# Mutating a minibinder against an Atlantic cod CARD protein

The target was a CARD domain-containing protein from Atlantic cod, Gadus morhua, and the sequence used may represent one domain of it.

Target sequence: MRRERMGVLPLRPLCLWNMAAGAKLRGELRRIRSEFVERVSGPVIKGLVDDLWQQKVFSTEEKDYVIEDQKSKADQARRLIDMVMGKGERASQAMIDSMKKRDEHLCSTLGLMSSLAGVGELLP

The starting design was a helical minibinder of 65 residues: SEEEIAFREYRALSLEEAREEYRKPRAFTRKLFASSEDPEEKRELLELMRFLRRVYEKVKREKSQ

Co-folded model of the target and the binder:
Amino acid sequence: MRRERMGVLPLRPLCLWNMAAGAKLRGELRRIRSEFVERVSGPVIKGLVDDLWQQKVFSTEEKDYVIEDQKSKADQARRLIDMVMGKGERASQAMIDSMKKRDEHLCSTLGLMSSLAGVGELLP
Amino acid sequence: SEEEIAFREYRALSLEEAREEYRKPRAFTRKLFASSEDPEEKRELLELMRFLRRVYEKVKREKSQ
Repeated sequence: MRRERMGVLPLRPLCLWNMAAGAKLRGELRRIRSEFVERVSGPVIKGLVDDLWQQKVFSTEEKDYVIEDQKSKADQARRLIDMVMGKGERASQAMIDSMKKRDEHLCSTLGLMSSLAGVGELLP
Repeated sequence: SEEEIAFREYRALSLEEAREEYRKPRAFTRKLFASSEDPEEKRELLELMRFLRRVYEKVKREKSQ
């Protein structure tokens, strides 16, 4: 008999695991916030915002709020990370995934690459 | 609501499956709580543990005659 459910995980209550992972990832963003604001570049900020907008984590209004051209890059970075931390459980994951894609060296410097492996292995 | 969604997900499982899918995330959440030094993270994890318990107890009651 073939195990027809081997490659599909449809019956697991994923919202509960996502909520626990979200709390941890939000805590990670809180831990790195100051250094992120200090180190992130303007082009990376714009890319992160675009990615979050495309994934519907940010509305167009929220995107425009973050990248308001009158604000310093540090203010834009603060707006970005604070808005993500205030959103639902998968928003923090989406931001961290986008950071790894757009600036892997920054993620390494912030200590994000290794601390996330434990959360991923505990999730089904 | 999130509680209604979680309740429907757990209802779809057998009682034995529901017990395991409650036990595992609870154990994970307890470990995160014990190891955390972030007060806001601890508060969120405590709220989640309360949420898990409410959902599971409702399902257990419904499935047990």

The site on the target ran from a loop, L11 to P13, into a helical stretch that began largely hydrophobic (C15, L16, W17, M19, A20, A23) and turned basic (K24, R26, R30). All structures and binding outcomes here were predicted by a model, and none was measured in an experiment. Each mutant was made from the best design so far, the incumbent, and compared with it.

## 1. Y10→W

Y10→W, in the binder's first helix, made binding less likely by the model. Tryptophan lay against target P13 and L16, as tyrosine had, while binder E9 shifted from target P13 to L11 and R12. The larger ring may have disturbed its neighbour, but its own contacts did not explain the loss. The starting design remained the incumbent.

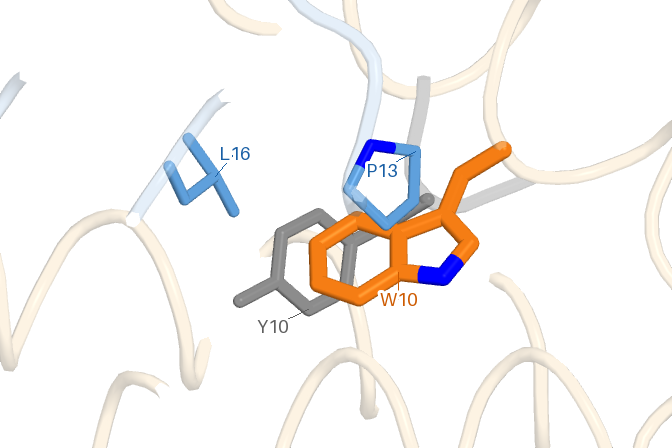
Y10→W beside target P13 and L16, with the old side chain gray, the new one orange and target residues blue. Here and below, any dashes link polar atoms that lie close in one sampled model; only those that persist from model to model count as bonds in the text.

## 2. E21→F

With E21→F in the second helix, the model judged the design far less likely to bind, and the mutant was dropped. Glutamate had rested against target R12 and P13; with phenylalanine, the binder could not be placed reliably. A bulky, uncharged ring probably suited this arginine-bearing loop less than a flexible acid.

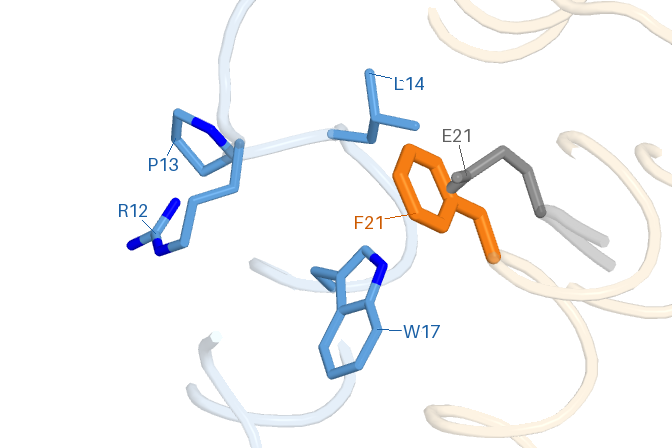
E21→F with target R12, P13, L14 and W17.

## 3. L48→V

The third-helix mutation L48→V raised the predicted likelihood of binding, and this mutant became the incumbent. Valine touched the same target residues as leucine, M19 and A20, so no new partner explained the gain. A shorter hydrophobic side chain may have fitted more easily against the target helix.

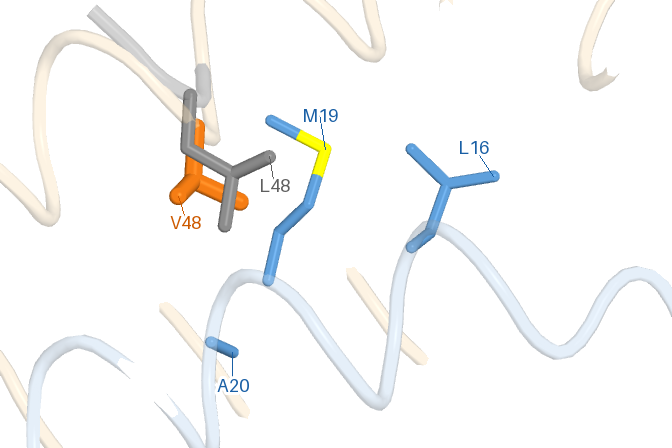
L48→V with target L16, M19 and A20.

## 4. E9→Q, Y10→I and E21→L

The mutant combining E9→Q, Y10→I and E21→L was less likely to bind, by the model, and was set aside. Binder position 9 moved from target P13 to L11 and R12, while position 21 stayed on target P13. Isoleucine at 10 made no lasting contact where tyrosine had reached target P13 and L16. Losing the ring's reach was a plausible cost, though it was not tested alone.

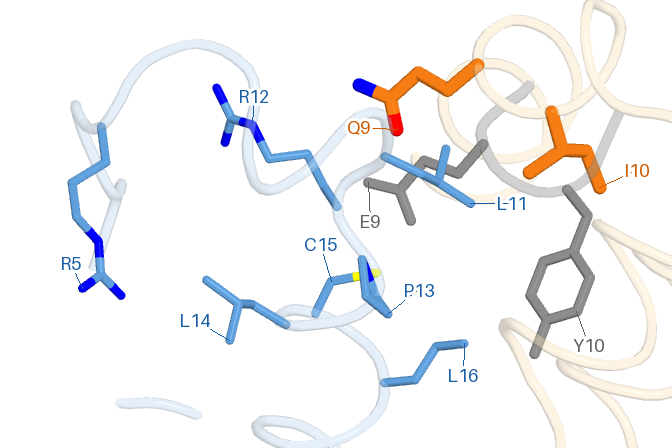
E9→Q and Y10→I with the target stretch from L11 to L16.

## 5. A6→W, E9→F and L13→I

Together, A6→W and E9→F in the first helix and L13→I in the following loop made predicted binding much less likely. Tryptophan covered target P13, C15 and L16, where alanine had only grazed the last two. Phenylalanine spread along target P10 to P13, and isoleucine met target P10, but binder Y10 lost target L16. The mostly broader contacts did not explain so large a drop. The incumbent stayed.

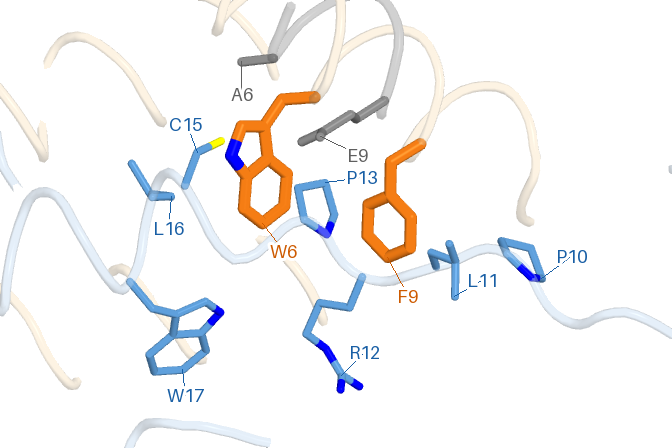
E9→F and A6→W with target P10 to P13 and C15 to W17.

## 6. E21→D

The model rated E21→D less likely to bind, so glutamate was retained. Both acids touched target P13, leaving no visible cause. Since aspartate kept the charge, the length of glutamate may also have mattered.

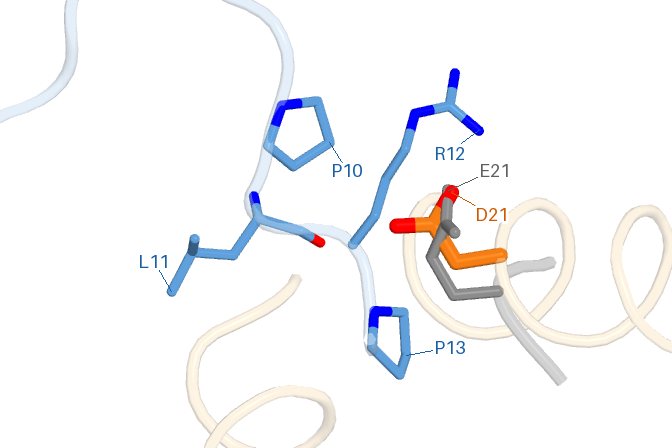
E21→D beside target P10, L11, R12 and P13.

## 7. Y10→W, K24→R and F51→I

Y10→W, K24→R and F51→I, one in each helix, gave a mutant that the model found more likely to bind, and all three were carried forward. Binder W10 kept target L16 but not P13. Binder R24 still leaned on target W17, without the lysine's close approach to the like-charged target R12. Binder I51 held target L16 and M19, as phenylalanine had. Elsewhere, binder E2 gained target M19 and binder E44 gained target A23.

No single mutation could be credited. Y10→W alone had hurt the starting design, so either its effect depended on context or the other mutations outweighed it.

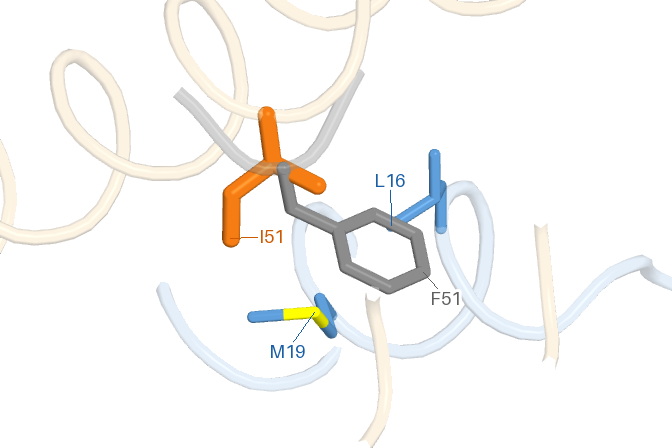
F51→I with target L16 and M19.

## 8. E41→D

After E41→D in the third helix, modelled binding was far less likely, and the mutant was discarded. Glutamate had lain against target K24, whereas the aspartate version gave no dependable complex. The two acids differ by one methylene group, which suggested that reach mattered, or that aspartate's weaker preference for helices did.

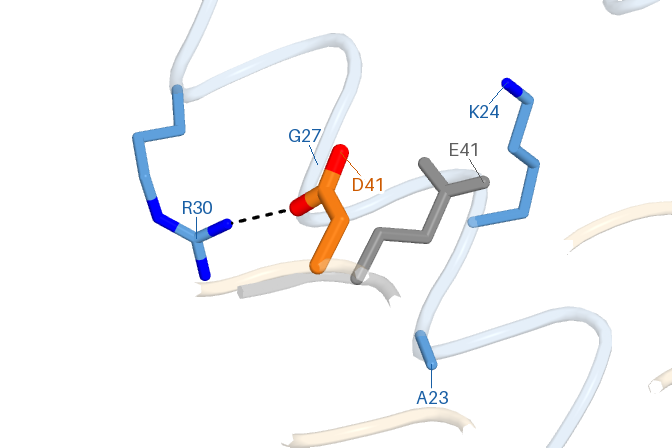
E41→D with target A23, K24, G27 and R30.

## 9. D38→N

D38→N, in the loop before the third helix, left the design much less likely to bind in the prediction and was not kept. Aspartate had formed a salt bridge with target R30. With asparagine, similar in size but neutral, the model settled on no clear arrangement, pointing to a role for the negative charge.

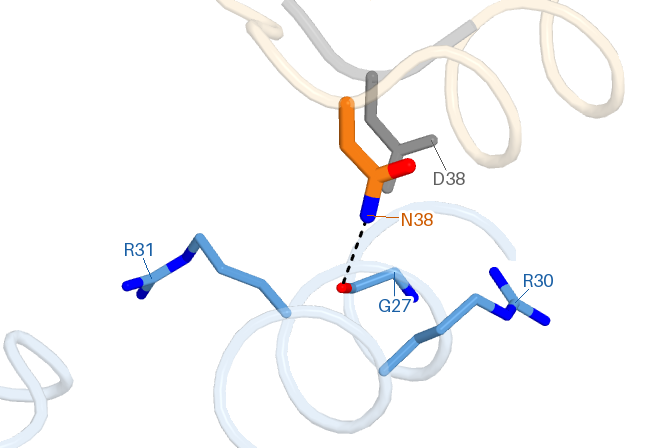
D38→N with target G27, R30 and R31.

## 10. P25→I

By the model, P25→I in the second helix made binding more likely, giving a new incumbent. Proline had touched target W17, and isoleucine reached both L16 and W17. In the binder's first helix, A6 gained target C15, and E9 formed hydrogen bonds to the backbone of target L14 and C15. Replacing proline, which lacks the amide hydrogen used in helical bonding, may have let the whole binder sit better.

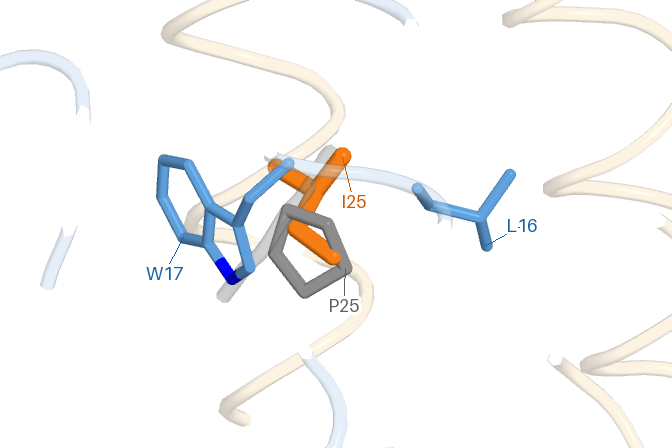
P25→I with target L16 and W17.

## 11. E9→T, L32→S and L52→K

The predicted likelihood of binding fell steeply with E9→T, L32→S and L52→K, and the incumbent stood. Binder E9 had bonded to the target backbone, L32 in the second helix had met target A20 and K24, and L52 in the third had met target L16. The mutant had no trustworthy placement. Shortening the glutamate or making hydrophobic positions polar could each have been responsible.

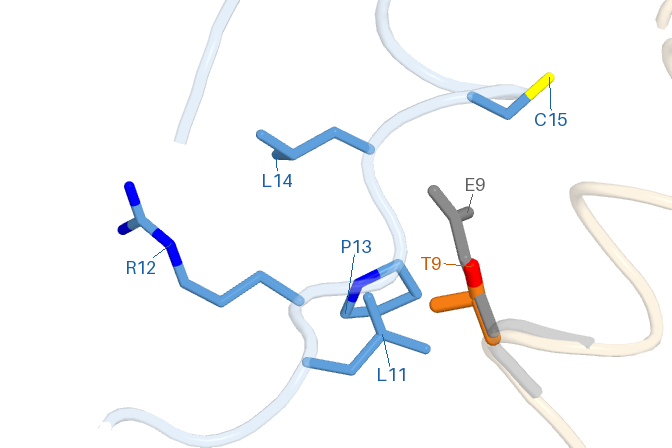
E9→T laid onto the earlier design's pose, with target L11 to C15.

## 12. D38→S

D38→S was less likely to bind according to the model, and aspartate stayed. Serine only brushed target R30, and the salt bridge was gone. Binder E44 and L45 also lost target A23 and A20, respectively. Both neutral replacements thus supported a need for charge here, although the contacts did not show why serine cost less than asparagine.

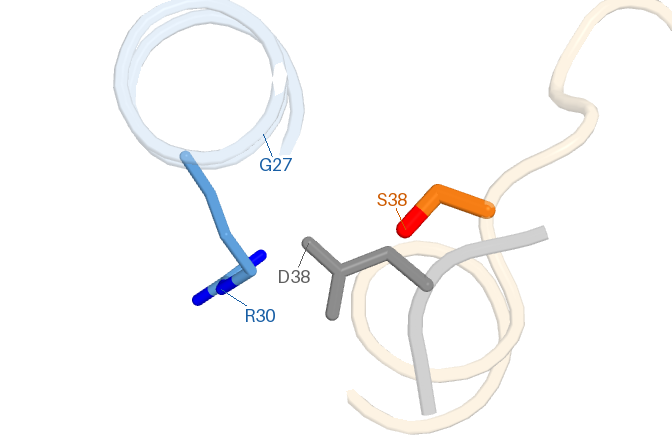
D38→S with target G27 and R30.

## 13. A6→V

A6→V left the modelled chance of binding about the same, and the incumbent kept alanine. Either side chain sat against target C15 and L16. The position appeared to have room for a slightly larger hydrophobic group without benefiting from it.

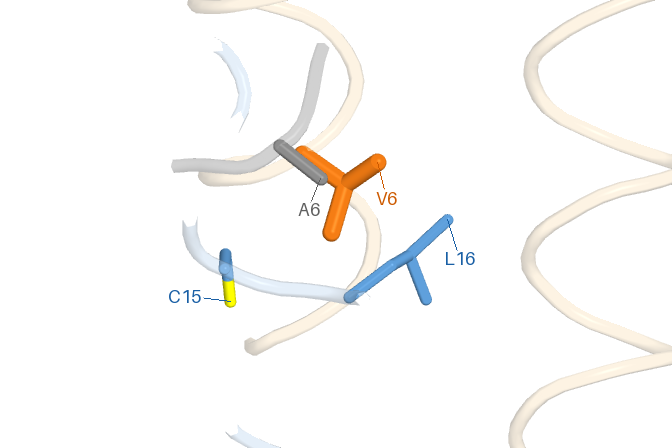
A6→V beside target C15 and L16.

## 14. E44→K

Reversing a third-helix charge with E44→K lowered the predicted likelihood of binding, and the mutation was rejected. Lysine preserved the contact with target A23 but lost glutamate's salt bridges to target R26 and R30. Putting a positive group where an acid had paired with two arginines was the likely cost.

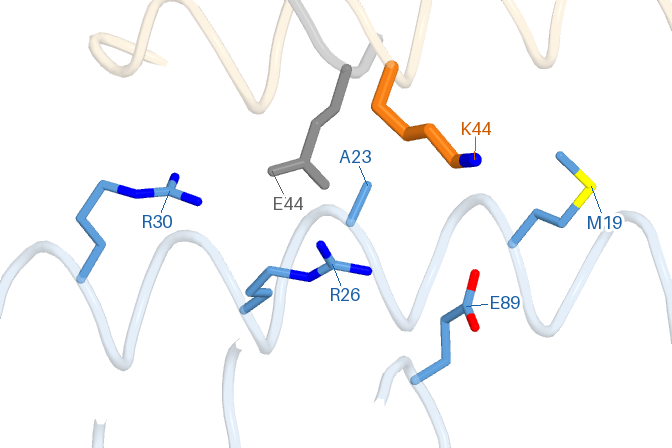
E44→K with target M19, A23, R26, R30 and E89.

## 15. R24→E

The model found the R24→E mutant about as likely to bind as the incumbent, which kept arginine. Glutamate still lay against target W17 and also touched target M1. Lysine, arginine and glutamate had all met that tryptophan, so a long side chain seemed more relevant here than its charge.

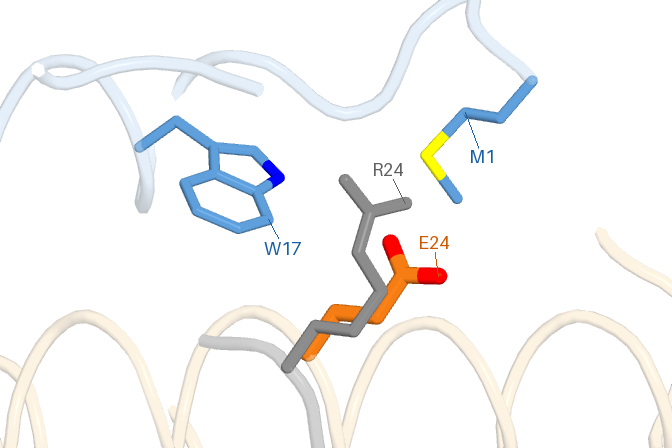
R24→E with target M1 and W17.

## 16. A6→R, F28→Q and L32→V

Carrying A6→R, F28→Q and L32→V, the design was far less likely to bind by the model and went no further. Binder A6 had faced target C15 and L16, F28 in the second helix had spanned target W17, A20 and L122, and binder L32 had touched target A20 and K24. No reliable complex emerged for the mutant. Polar groups probably suited this hydrophobic surface poorly, but the three effects could not be separated.

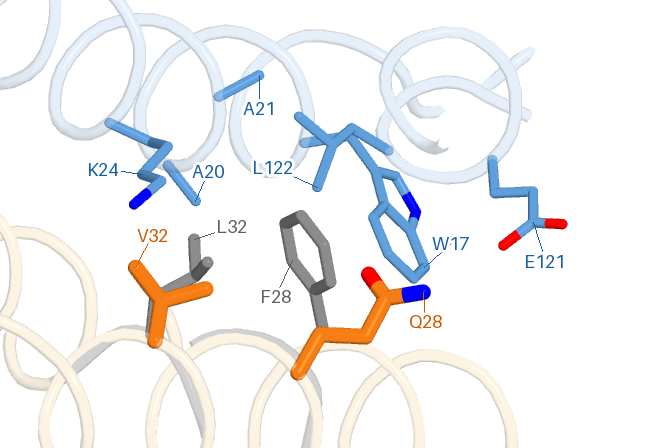
F28→Q and L32→V laid onto the earlier design's pose, with target W17, A20, K24 and L122.

## 17. E9→Y

Binding became less likely in the model with E9→Y, so glutamate remained. Tyrosine lay along target L11, R12 and P13 but lacked the hydrogen bonds to the backbone of target L14 and C15. Binder E2 and A6 also lost target C15, and binder I51 lost target L16. Ring packing apparently could not replace a carboxylate's hold on the backbone.

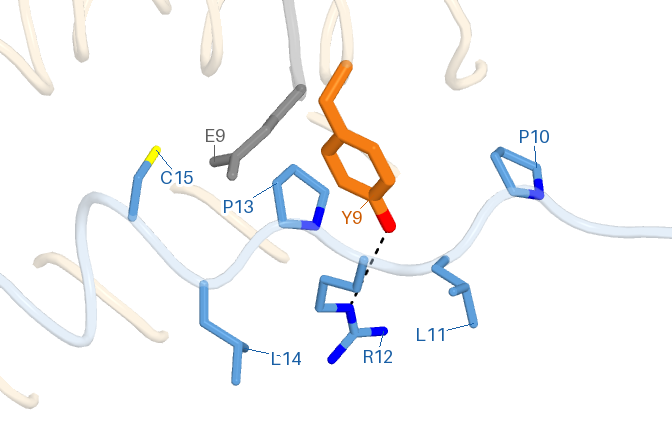
E9→Y with the target stretch from P10 to C15.

## 18. I25→V

I25→V made no appreciable difference to the predicted likelihood of binding, and isoleucine was kept. Valine held target W17 but no longer reached L16. This suggested that the earlier gain at binder position 25 owed more to replacing proline than to touching target L16.

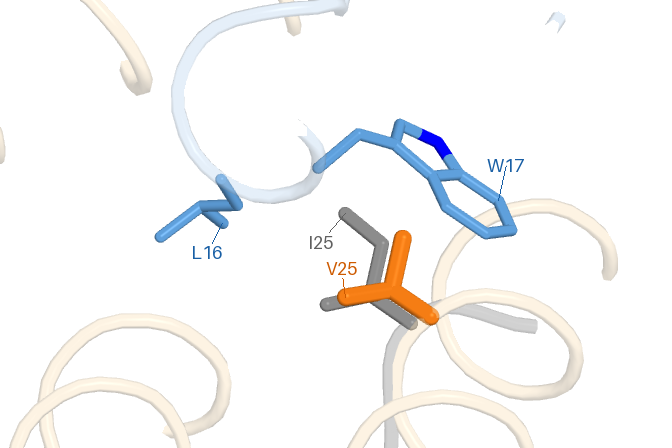
I25→V with target L16 and W17.

## The final design and what the target wanted

The best design was mutant 10, which carried Y10→W, K24→R, P25→I, L48→V and F51→I. By the model, it was far more likely to bind than the starting design, and its interface was predicted with confidence.

Final sequence: SEEEIAFREWRALSLEEAREEYRRIRAFTRKLFASSEDPEEKRELLEVMRILRRVYEKVKREKSQ

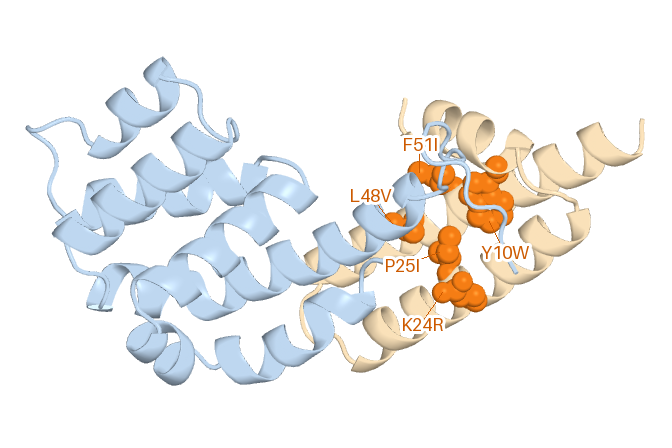
The final complex, with the target pale blue, the binder pale orange and side chains that differ from the start as orange spheres.

The predictions favored a hydrophobic binder face over target L16, W17, M19 and A20. It comprised aromatic W10 and F28 and aliphatic I25, L32, L45, V48, I51 and L52, though several of these were never tested singly. Valine was preferred to leucine at 48, and isoleucine or valine served at 25 in place of proline. Binder position 6 accepted alanine or valine, and position 24 accepted either charge.

Around that face, the predictions favored acids on the binder: D38 for target R30, E44 for target R26 and R30, E41 beside target K24, E21 by target P13 and W17, and E9 for the backbone of target L14 and C15. They argued against neutralizing D38, reversing E44, shortening E21 or E41, or putting an aromatic ring at 9 or 21. On the evidence of combined mutations only, they also disfavored polar or charged side chains within the hydrophobic face.